Designing a minibinder against a clostridial S4 domain protein

Our target was the photosystem II S4 domain protein from Clostridia, or possibly one domain of it. Here is its sequence: MKKEDFLKLMQGEEEAVILKLYNKLTLAEKTGKAIYTSEFYTPGIWSKLMKFTMNLQVKVSSYGAFDEAERRIVCFNNEDEYMIPVRVLFIVNKSKFHNLQHKDYLGALMALGIKREKIGDLIVQGSNCYCAVYEDIVDYLKTNLNYIGKCPCEVTEIIDYINLPSYNFQEYQIISTSLRADCIVSAICGVSRSKSVDLLKSGKVLIDYIEVKEKDFEITLPTTITIRGKGKYKLLNILGNSSSGRLKIQLKKFV

We began with this helical minibinder of 91 residues: MNPEEIKKKYEEIAEKFKELEGYGYDEKKKRALELLDELVALEKQAKEDLKKGSKGKEEFLKSLLDIAKVRGFVQEIIEEMVLEDIKEEEQ

Structure prediction before any mutation:
Amino acid sequence: MKKEDFLKLMQGEEEAVILKLYNKLTLAEKTGKAIYTSEFYTPGIWSKLMKFTMNLQVKVSSYGAFDEAERRIVCFNNEDEYMIPVRVLFIVNKSKFHNLQHKDYLGALMALGIKREKIGDLIVQGSNCYCAVYEDIVDYLKTNLNYIGKCPCEVTEIIDYINLPSYNFQEYQIISTSLRADCIVSAICGVSRSKSVDLLKSGKVLIDYIEVKEKDFEITLPTTITIRGKGKYKLLNILGNSSSGRLKIQLKKFV
Amino acid sequence: MNPEEIKKKYEEIAEKFKELEGYGYDEKKKRALELLDELVALEKQAKEDLKKGSKGKEEFLKSLLDIAKVRGFVQEIIEEMVLEDIKEEEQ
């Protein structure tokens, strides 16, 4: 793909970030090999690339270690999960007196001079933290991350990903006339169709992490919907029809 | 493979990497691509062996870090050469 066409596809993102991504795409196209980015990307970037993978000369995927990870590296021509250069660190809060939150852990990493793009998602569990990182900072973090704020800490690497934490969610169902964006937003928010259209037009709705303003956008399942001020939802399946013939849709709300 | 066998193989590859700058452009590119394949194969083997056994876990992890570092350098070299080739084709 030509650089100009790629920049247009990725319009709205910082050019320096997109050019690094383009270089990896080009490497994958020219070599036919599995190529991985050394940066985690926001969902808007990797979701857009994955949507257009059929228009590319390479297979595109993304990986962030955790189920439903938001920050992910991009993988071109990936054939082997073992080769993805993401590691998971477990950071134990050794303090008996202070609880630590997401912002504390991220702040400590940033204070060591780690660039945000080398850090994936952080999941805090019981005042400890699981952190996805790009492989090249693992040794540095094991050596130099000894405190989170004033709390002493211990860093270990997770080898077996079977027991990684996941994001919390609540499952439920909605009833919707159709898979149109305005119908789905109305059903999720419990508001009129007129109000759901207002939410769409004001740019408050992301479908698969991409802003959608069109009320008649047809949703395909499964999909992720973010509604500013309401939350993040994953629509999973149509379970059947109600007695009135409307769609019964299984979804989960991230809490 | 045990951790010592992985380390020996890594050291052989590391010597090939050090020699890479002594070649002309086309040969350097060919050898860099071959070296990338060797590094990927060794890294995959080491990860599989680490998963199977608990003996020498820390030695496996150290070798994996070393292997990944050299693979990153080799990938950068290949990327720079591929991008240079594209610029020449566009002129």

Every structure and change in binding described here was predicted by computation, and none was measured.

The site mixed exposed nonpolar side chains with charged ones. On one side, target Leu27 lay among Lys24, Lys30 and Lys33. On the other, target Tyr82 and Met83 lay in a loop, with acidic Asp80, Glu135 and Asp139 nearby. The binder met this surface with its second and third helices.

The first design was K47F+A68Y. Binder Lys47, in the second helix, had rested against target Tyr82 and hydrogen-bonded to its backbone, while binder Ala68, in the third, touched target Glu135. Our calculations indicated that the pair disfavored complex formation, so we kept the starting design. No reliable placement of the binder emerged. Losing a hydrogen-bond donor or crowding a ring into an alanine's space could have been responsible.

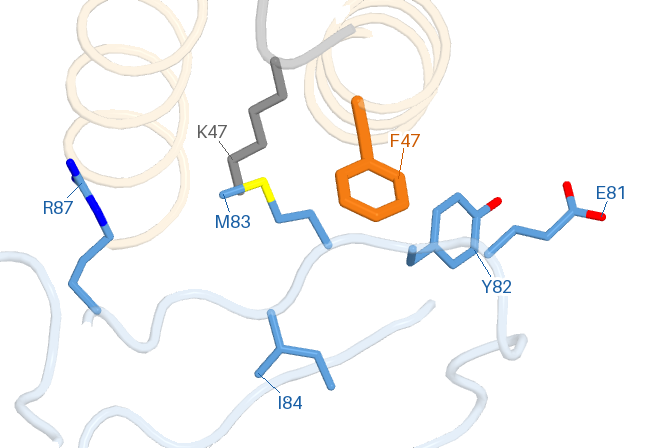
K47F near target Tyr82 and Met83, with the old side chain in gray, the new in orange and target residues in blue. In every panel, a dashed line is a polar contact in that particular model; the text goes by what most predictions agree on, which may be fewer bonds.

Next came A68S+I78V, both in the third helix, where Ala68 met target Glu135 and Ile78 leaned on target Leu27. This variant showed far better predicted binding and became the best design so far. Binder Ser68 only grazed target Arg87, and Val78 had no lasting contact. The binder shifted, however, bringing its Arg71 onto target Met83 and its Leu83 onto target Leu27. The new seating may have mattered, since the edited residues' own contacts did not explain the gain.

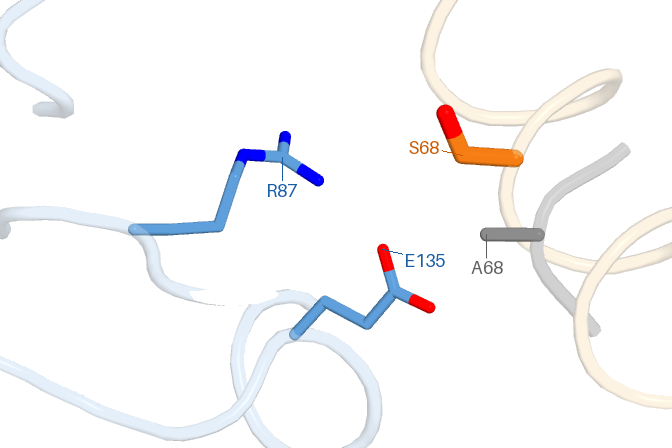
A68S with target Arg87 and Glu135.

Onto that design went L36Y+K69E. Binder Leu36, in the second helix, now had no stable partner, and Lys69, in the third, brushed target Asp139. The modeled complex suggested that these edits greatly loosened binding, and they were dropped. Binder Tyr36 lay against target Lys33 and hydrogen-bonded to the backbone of target Ala34, while Glu69 made no lasting contact. Placing a negative charge near target Asp139 plausibly outweighed whatever the tyrosine offered.

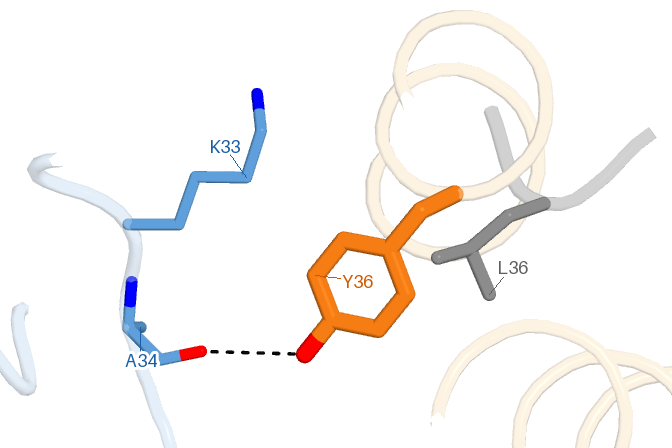
L36Y with target Lys33 and Ala34.

The fourth design was L50A+E79D+L83Y. Binder Leu50, in the second helix, just reached target Ile159. In the third, Glu79 formed a salt bridge with target Lys24 and touched Leu27, and binder Leu83 sat against target Asn23, Thr26 and Leu27. With these edits present, the binder's hold was predicted to loosen sharply, and none was kept. The complex was too uncertain to read. A shorter acid might have reached the lysine poorly, or tyrosine might have been too bulky.

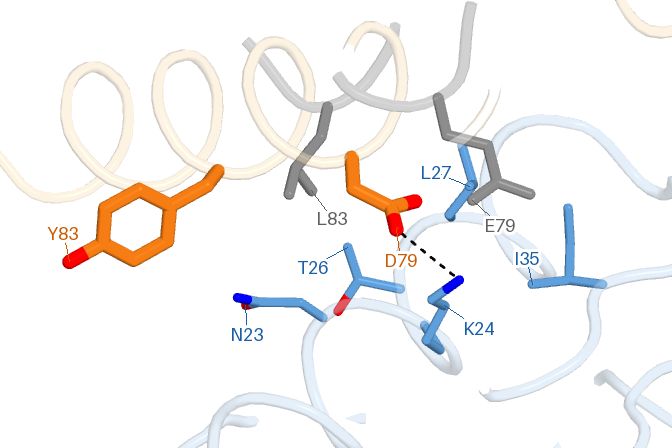
E79D+L83Y with target Asn23, Lys24, Thr26 and Leu27.

Then came L61V+V82N, in the third helix, where Leu61 touched target Ile159 and Val82 touched target Leu27. In silico, affinity stayed about the same, so the best design so far stood. The binder moved, and its Asn82 hydrogen-bonded to target Asn23, Thr26 and Lys30, while its Val61 lost target Ile159. The effects may have canceled, and new hydrogen bonds often gain little because they replace bonds to water.

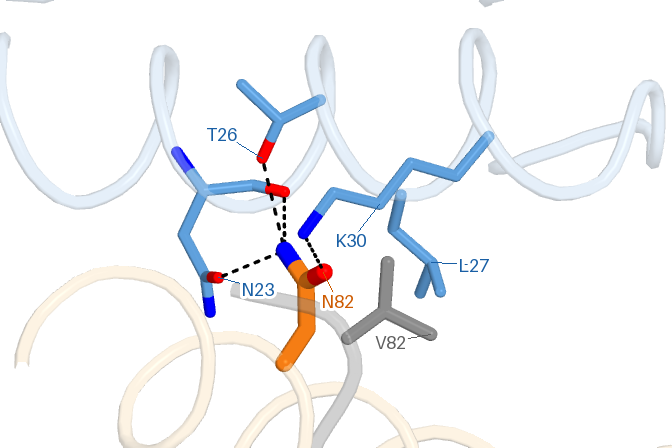
V82N with target Asn23, Thr26, Leu27 and Lys30, the old binder overlaid on the new pose.

The sixth design was L36Y+L65F+F73K. Binder Leu36 and Phe73 had no consistent target contact, and Leu65, in the third helix with Phe73, skimmed target Arg87. Our calculations indicated that this combination favored complex formation, and we carried it forward.

In a shifted pose, binder Tyr36 packed against target Lys33 and Ile35 and bonded to the Ala34 backbone. Binder Phe65 covered target Arg87 and Ile159, Ser68 gained a hydrogen bond to target Glu135, and Lys73 stayed out of the interface. The rings probably supplied broad surfaces for the target's long side chains to lie against, though no edit could be credited alone. Seeing L36Y succeed in this company also strengthened the case against K69E.

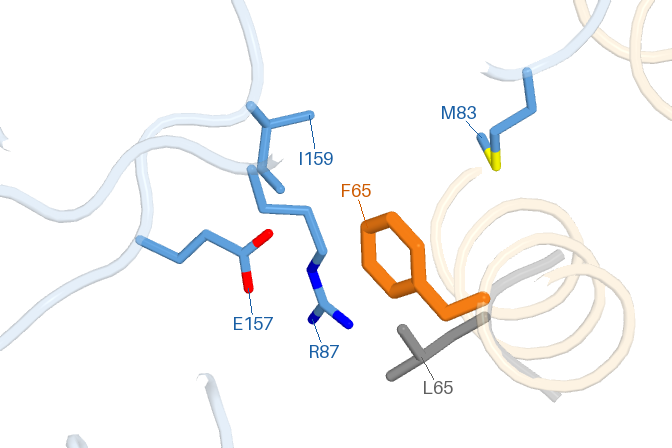
L65F with target Met83, Arg87, Glu157 and Ile159, the old binder overlaid on the new pose.

We moved on to Y36G+D37G+I86Y. Binder Tyr36 held the target loop from Lys33 to Ile35, Asp37 formed a salt bridge with target Lys33, and Ile86, late in the third helix, touched target Lys30. The variant showed much poorer predicted binding and was set aside. It had no dependable pose. The glycines probably stripped away loop contacts and made the helix floppier, though I86Y may have contributed.

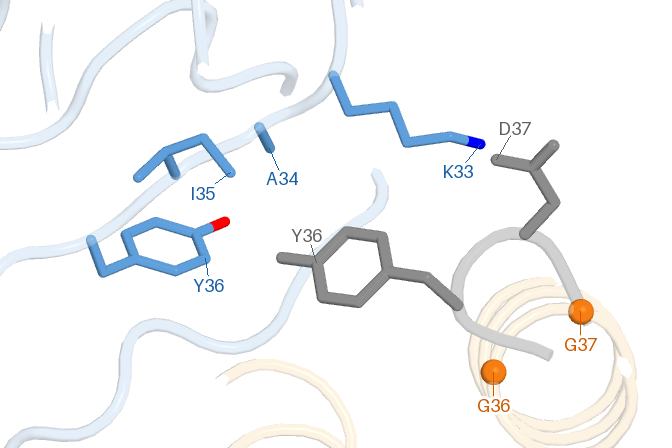
Y36G+D37G with target Lys33, Ala34, Ile35 and Tyr36.

The eighth design was F65Y+E79Y. Binder Phe65 lay on target Arg87 and Ile159, while binder Glu79 paired with target Lys24 and touched Leu27. The modeled complex suggested far looser binding than in the best design so far, which we retained. Binder Tyr65 hydrogen-bonded to target Lys142 and Glu157, and binder Tyr79 touched target Lys24, Leu27 and Ile35 without a salt bridge. The binder had shifted, pulling its Tyr36 off the target loop. Those losses likely exceeded the value of the new bonds.

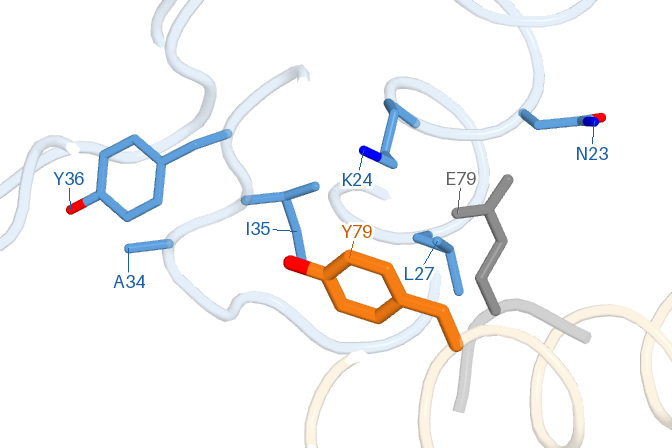
E79Y with target Lys24, Leu27 and Ile35.

Next was E79Q+V82W+L83K. Binder Glu79 had its salt bridge to target Lys24, Val82 touched target Leu27 and Lys30, and Leu83 met target Asn23. With these edits in place, the hold was expected to loosen, so they were discarded. Binder Gln79 bonded to the backbone of target Asn23, Trp82 bonded to target Thr26, and Lys83 still touched target Asn23. But the salt bridge vanished, and binder Ile86 left target Lys30. Removing an acid and adding a lysine probably suited this lysine-rich patch poorly.

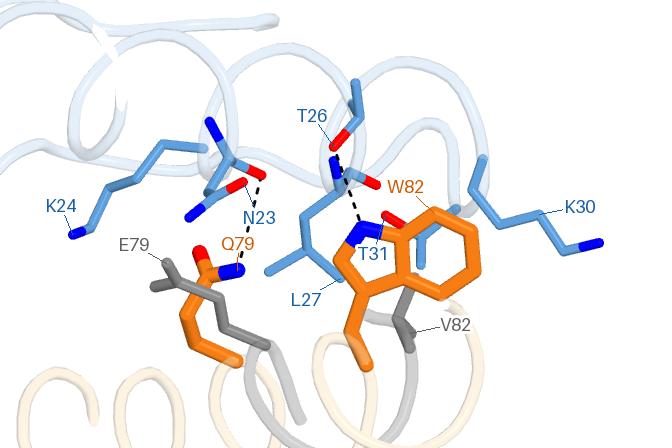
E79Q+V82W with target Asn23, Lys24, Thr26, Leu27 and Lys30.

The tenth design, E43Q+E48K, changed the second helix, where Glu43 touched target Met83 and Glu48 had no regular partner. In silico, the pair raised affinity, giving a new best design so far. Binder Gln43 stayed on target Met83, and Lys48 remained unengaged. Binder Lys47 gained a hydrogen bond to the backbone of target Asp80, and Ser68 reached target Met83. Removing two acids may have eased repulsion from the site's acidic side, where binder Glu43 had originally sat close to target Glu135.

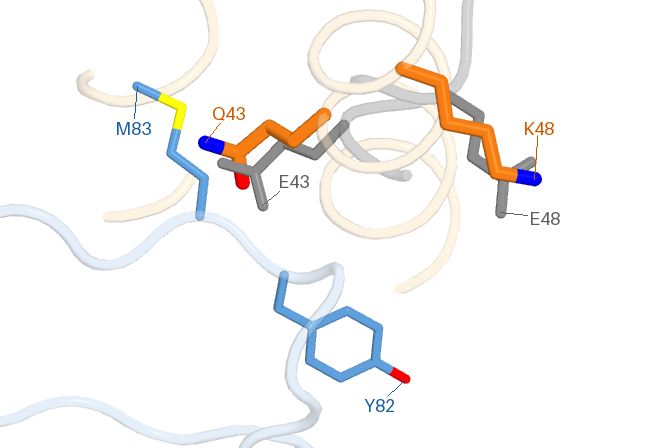
E43Q+E48K with target Tyr82 and Met83.

From there came K44N+L64M+I86L. Binder Lys44 lay along target Glu81 and Tyr82, Leu64 touched target Met83, and Ile86 touched target Lys30. Our calculations indicated that the edits were roughly neutral toward complex formation, and they were not adopted. Binder Asn44 kept target Tyr82 and bonded to the Met83 backbone, while binder Met64 and Leu86 retained their predecessors' partners. Similar nonpolar side chains apparently did similar jobs.

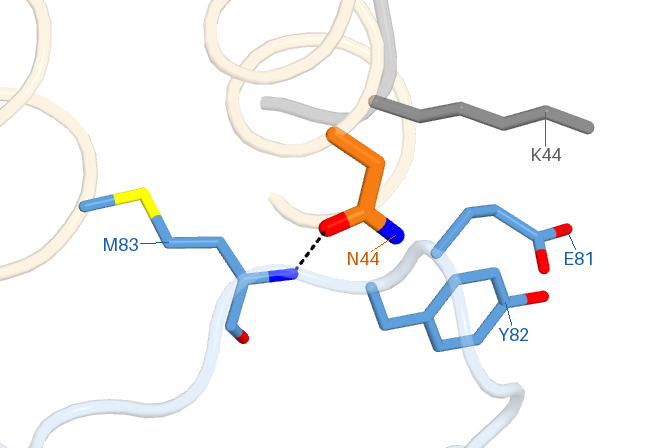
K44N with target Glu81, Tyr82 and Met83.

The twelfth design was Y36V+V78R. Binder Tyr36 engaged target Lys33, Ala34 and Ile35, whereas Val78 scarcely reached target Leu27. This variant showed far poorer computed binding and was rejected. Binder Val36 made no lasting contact, Arg78 lay against target Lys33, and the pose changed. Valine probably lacked the reach to replace tyrosine, and arginine may have added repulsion beside the lysine.

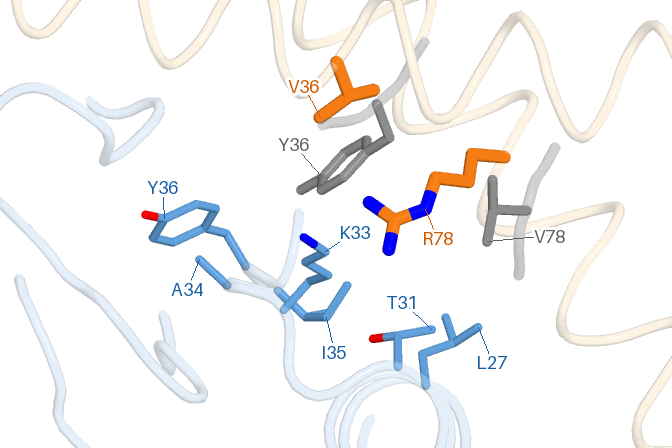
Y36V+V78R with target Leu27, Lys33, Ala34 and Ile35.

Then came Y36F+D37Q+L61F. Binder Tyr36 held the same loop, Asp37 paired with target Lys33, and Leu61 touched target Ile159. The modeled complex suggested much looser binding, so the best design so far stayed. Binder Phe36 still met target Lys33 and Ile35 but had no hydroxyl to bond to Ala34. Binder Gln37 only brushed target Lys33, and Phe61 stayed on target Ile159. This pointed toward the lost hydrogen bond and salt bridge, without separating them or clearing L61F.

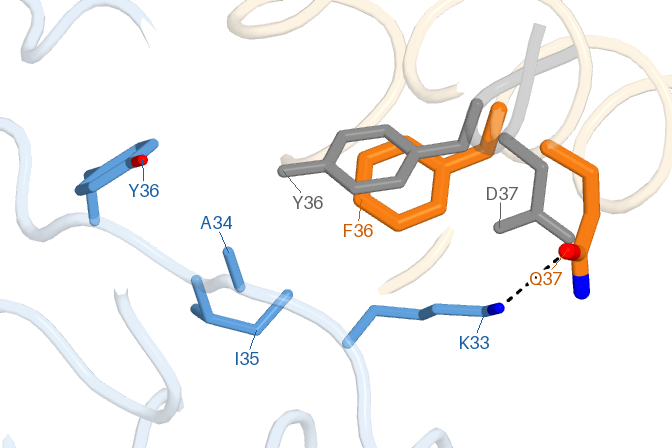
Y36F+D37Q with target Lys33, Ala34 and Ile35.

The fourteenth design was V40F+Q43K+L83K. Binder Val40 touched target Tyr82, Gln43 touched target Met83, and Leu83 met target Asn23 and Thr26. With these edits, the hold was predicted to loosen, and we left them behind. Binder Phe40 reached target Ala34, Tyr36 and Met83, and binder Lys43 formed a salt bridge with target Glu135. Yet the binder shifted, its Lys47 losing the target Asp80 backbone, its Leu64 losing target Met83, and its Lys83 missing target Thr26. The added contacts may have come at the cost of a better overall fit.

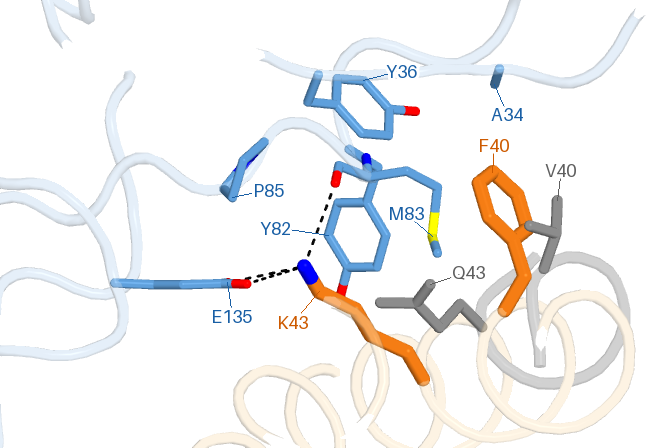
V40F+Q43K with target Ala34, Tyr36, Tyr82, Met83 and Glu135.

Next, F65L+S68A restored two starting residues. Binder Phe65 had spanned target Met83, Arg87, Glu157 and Ile159, while binder Ser68 touched target Met83 and bonded to Glu135. In silico, the reversal lowered affinity, and it was not kept. Binder Leu65 retained only target Arg87 and Ile159, adding a hydrogen bond from its backbone to the arginine, and binder Ala68 retained only target Met83. Reduced coverage and the missing hydroxyl were both plausible causes.

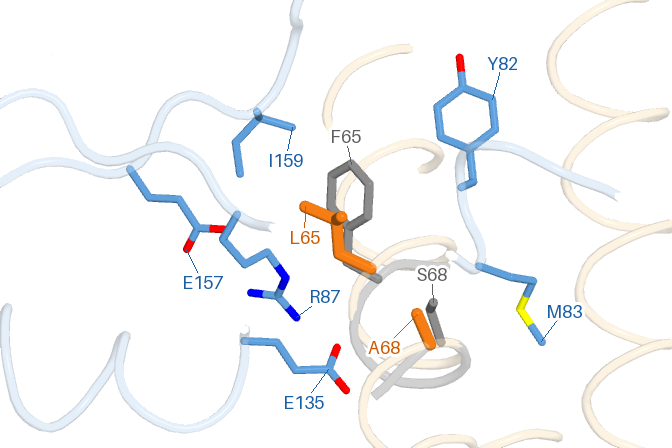
F65L+S68A with target Met83, Arg87, Glu135, Glu157 and Ile159, the old binder overlaid on the new pose.

The best design overall was therefore the tenth, carrying L36Y+E43Q+E48K+L65F+A68S+F73K+I78V. It was predicted to bind far better than the start, and its interface was modeled with confidence. Here is its sequence: MNPEEIKKKYEEIAEKFKELEGYGYDEKKKRALELYDELVALQKQAKKDLKKGSKGKEEFLKSLFDISKVRGKVQEIVEEMVLEDIKEEEQ

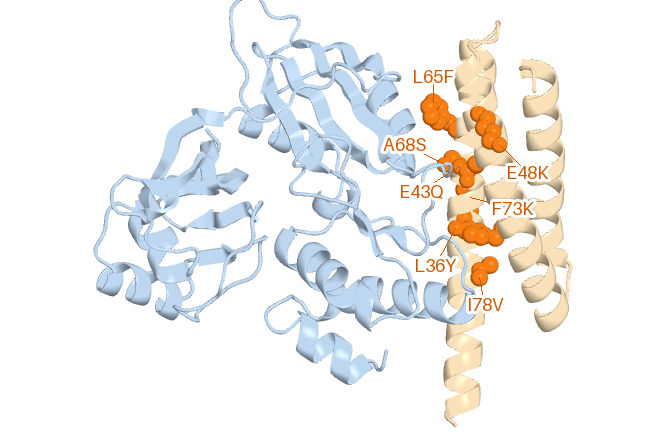
The whole final complex, with the target in pale blue, the binder in pale orange and side chains that differ from the start as orange spheres.

So what did this target want from a binder? On its basic side, the predictions favored a tyrosine at binder position 36, offering a ring to target Lys33 and Ile35 and a hydroxyl to the Ala34 backbone. They favored acids at binder positions 37 and 79, paired with target Lys33 and Lys24, and modest nonpolar side chains at 82, 83 and 86 along the target helix bearing Leu27. On the acidic side, they favored binder Phe65 for broad packing, small polar Ser68 for target Glu135, neutral Gln43 against target Met83, Lys47 for the target loop's backbone, and Lys69 for target Asp139.

Designs fared worse in the predictions when they removed those charge pairs, put like charges together, or gave up the tyrosine at binder position 36. Because edits always came in groups, these preferences remained inferences. Above all, the predictions favored keeping both sides of the site engaged, since extra contacts in one place often failed to make up for those lost elsewhere.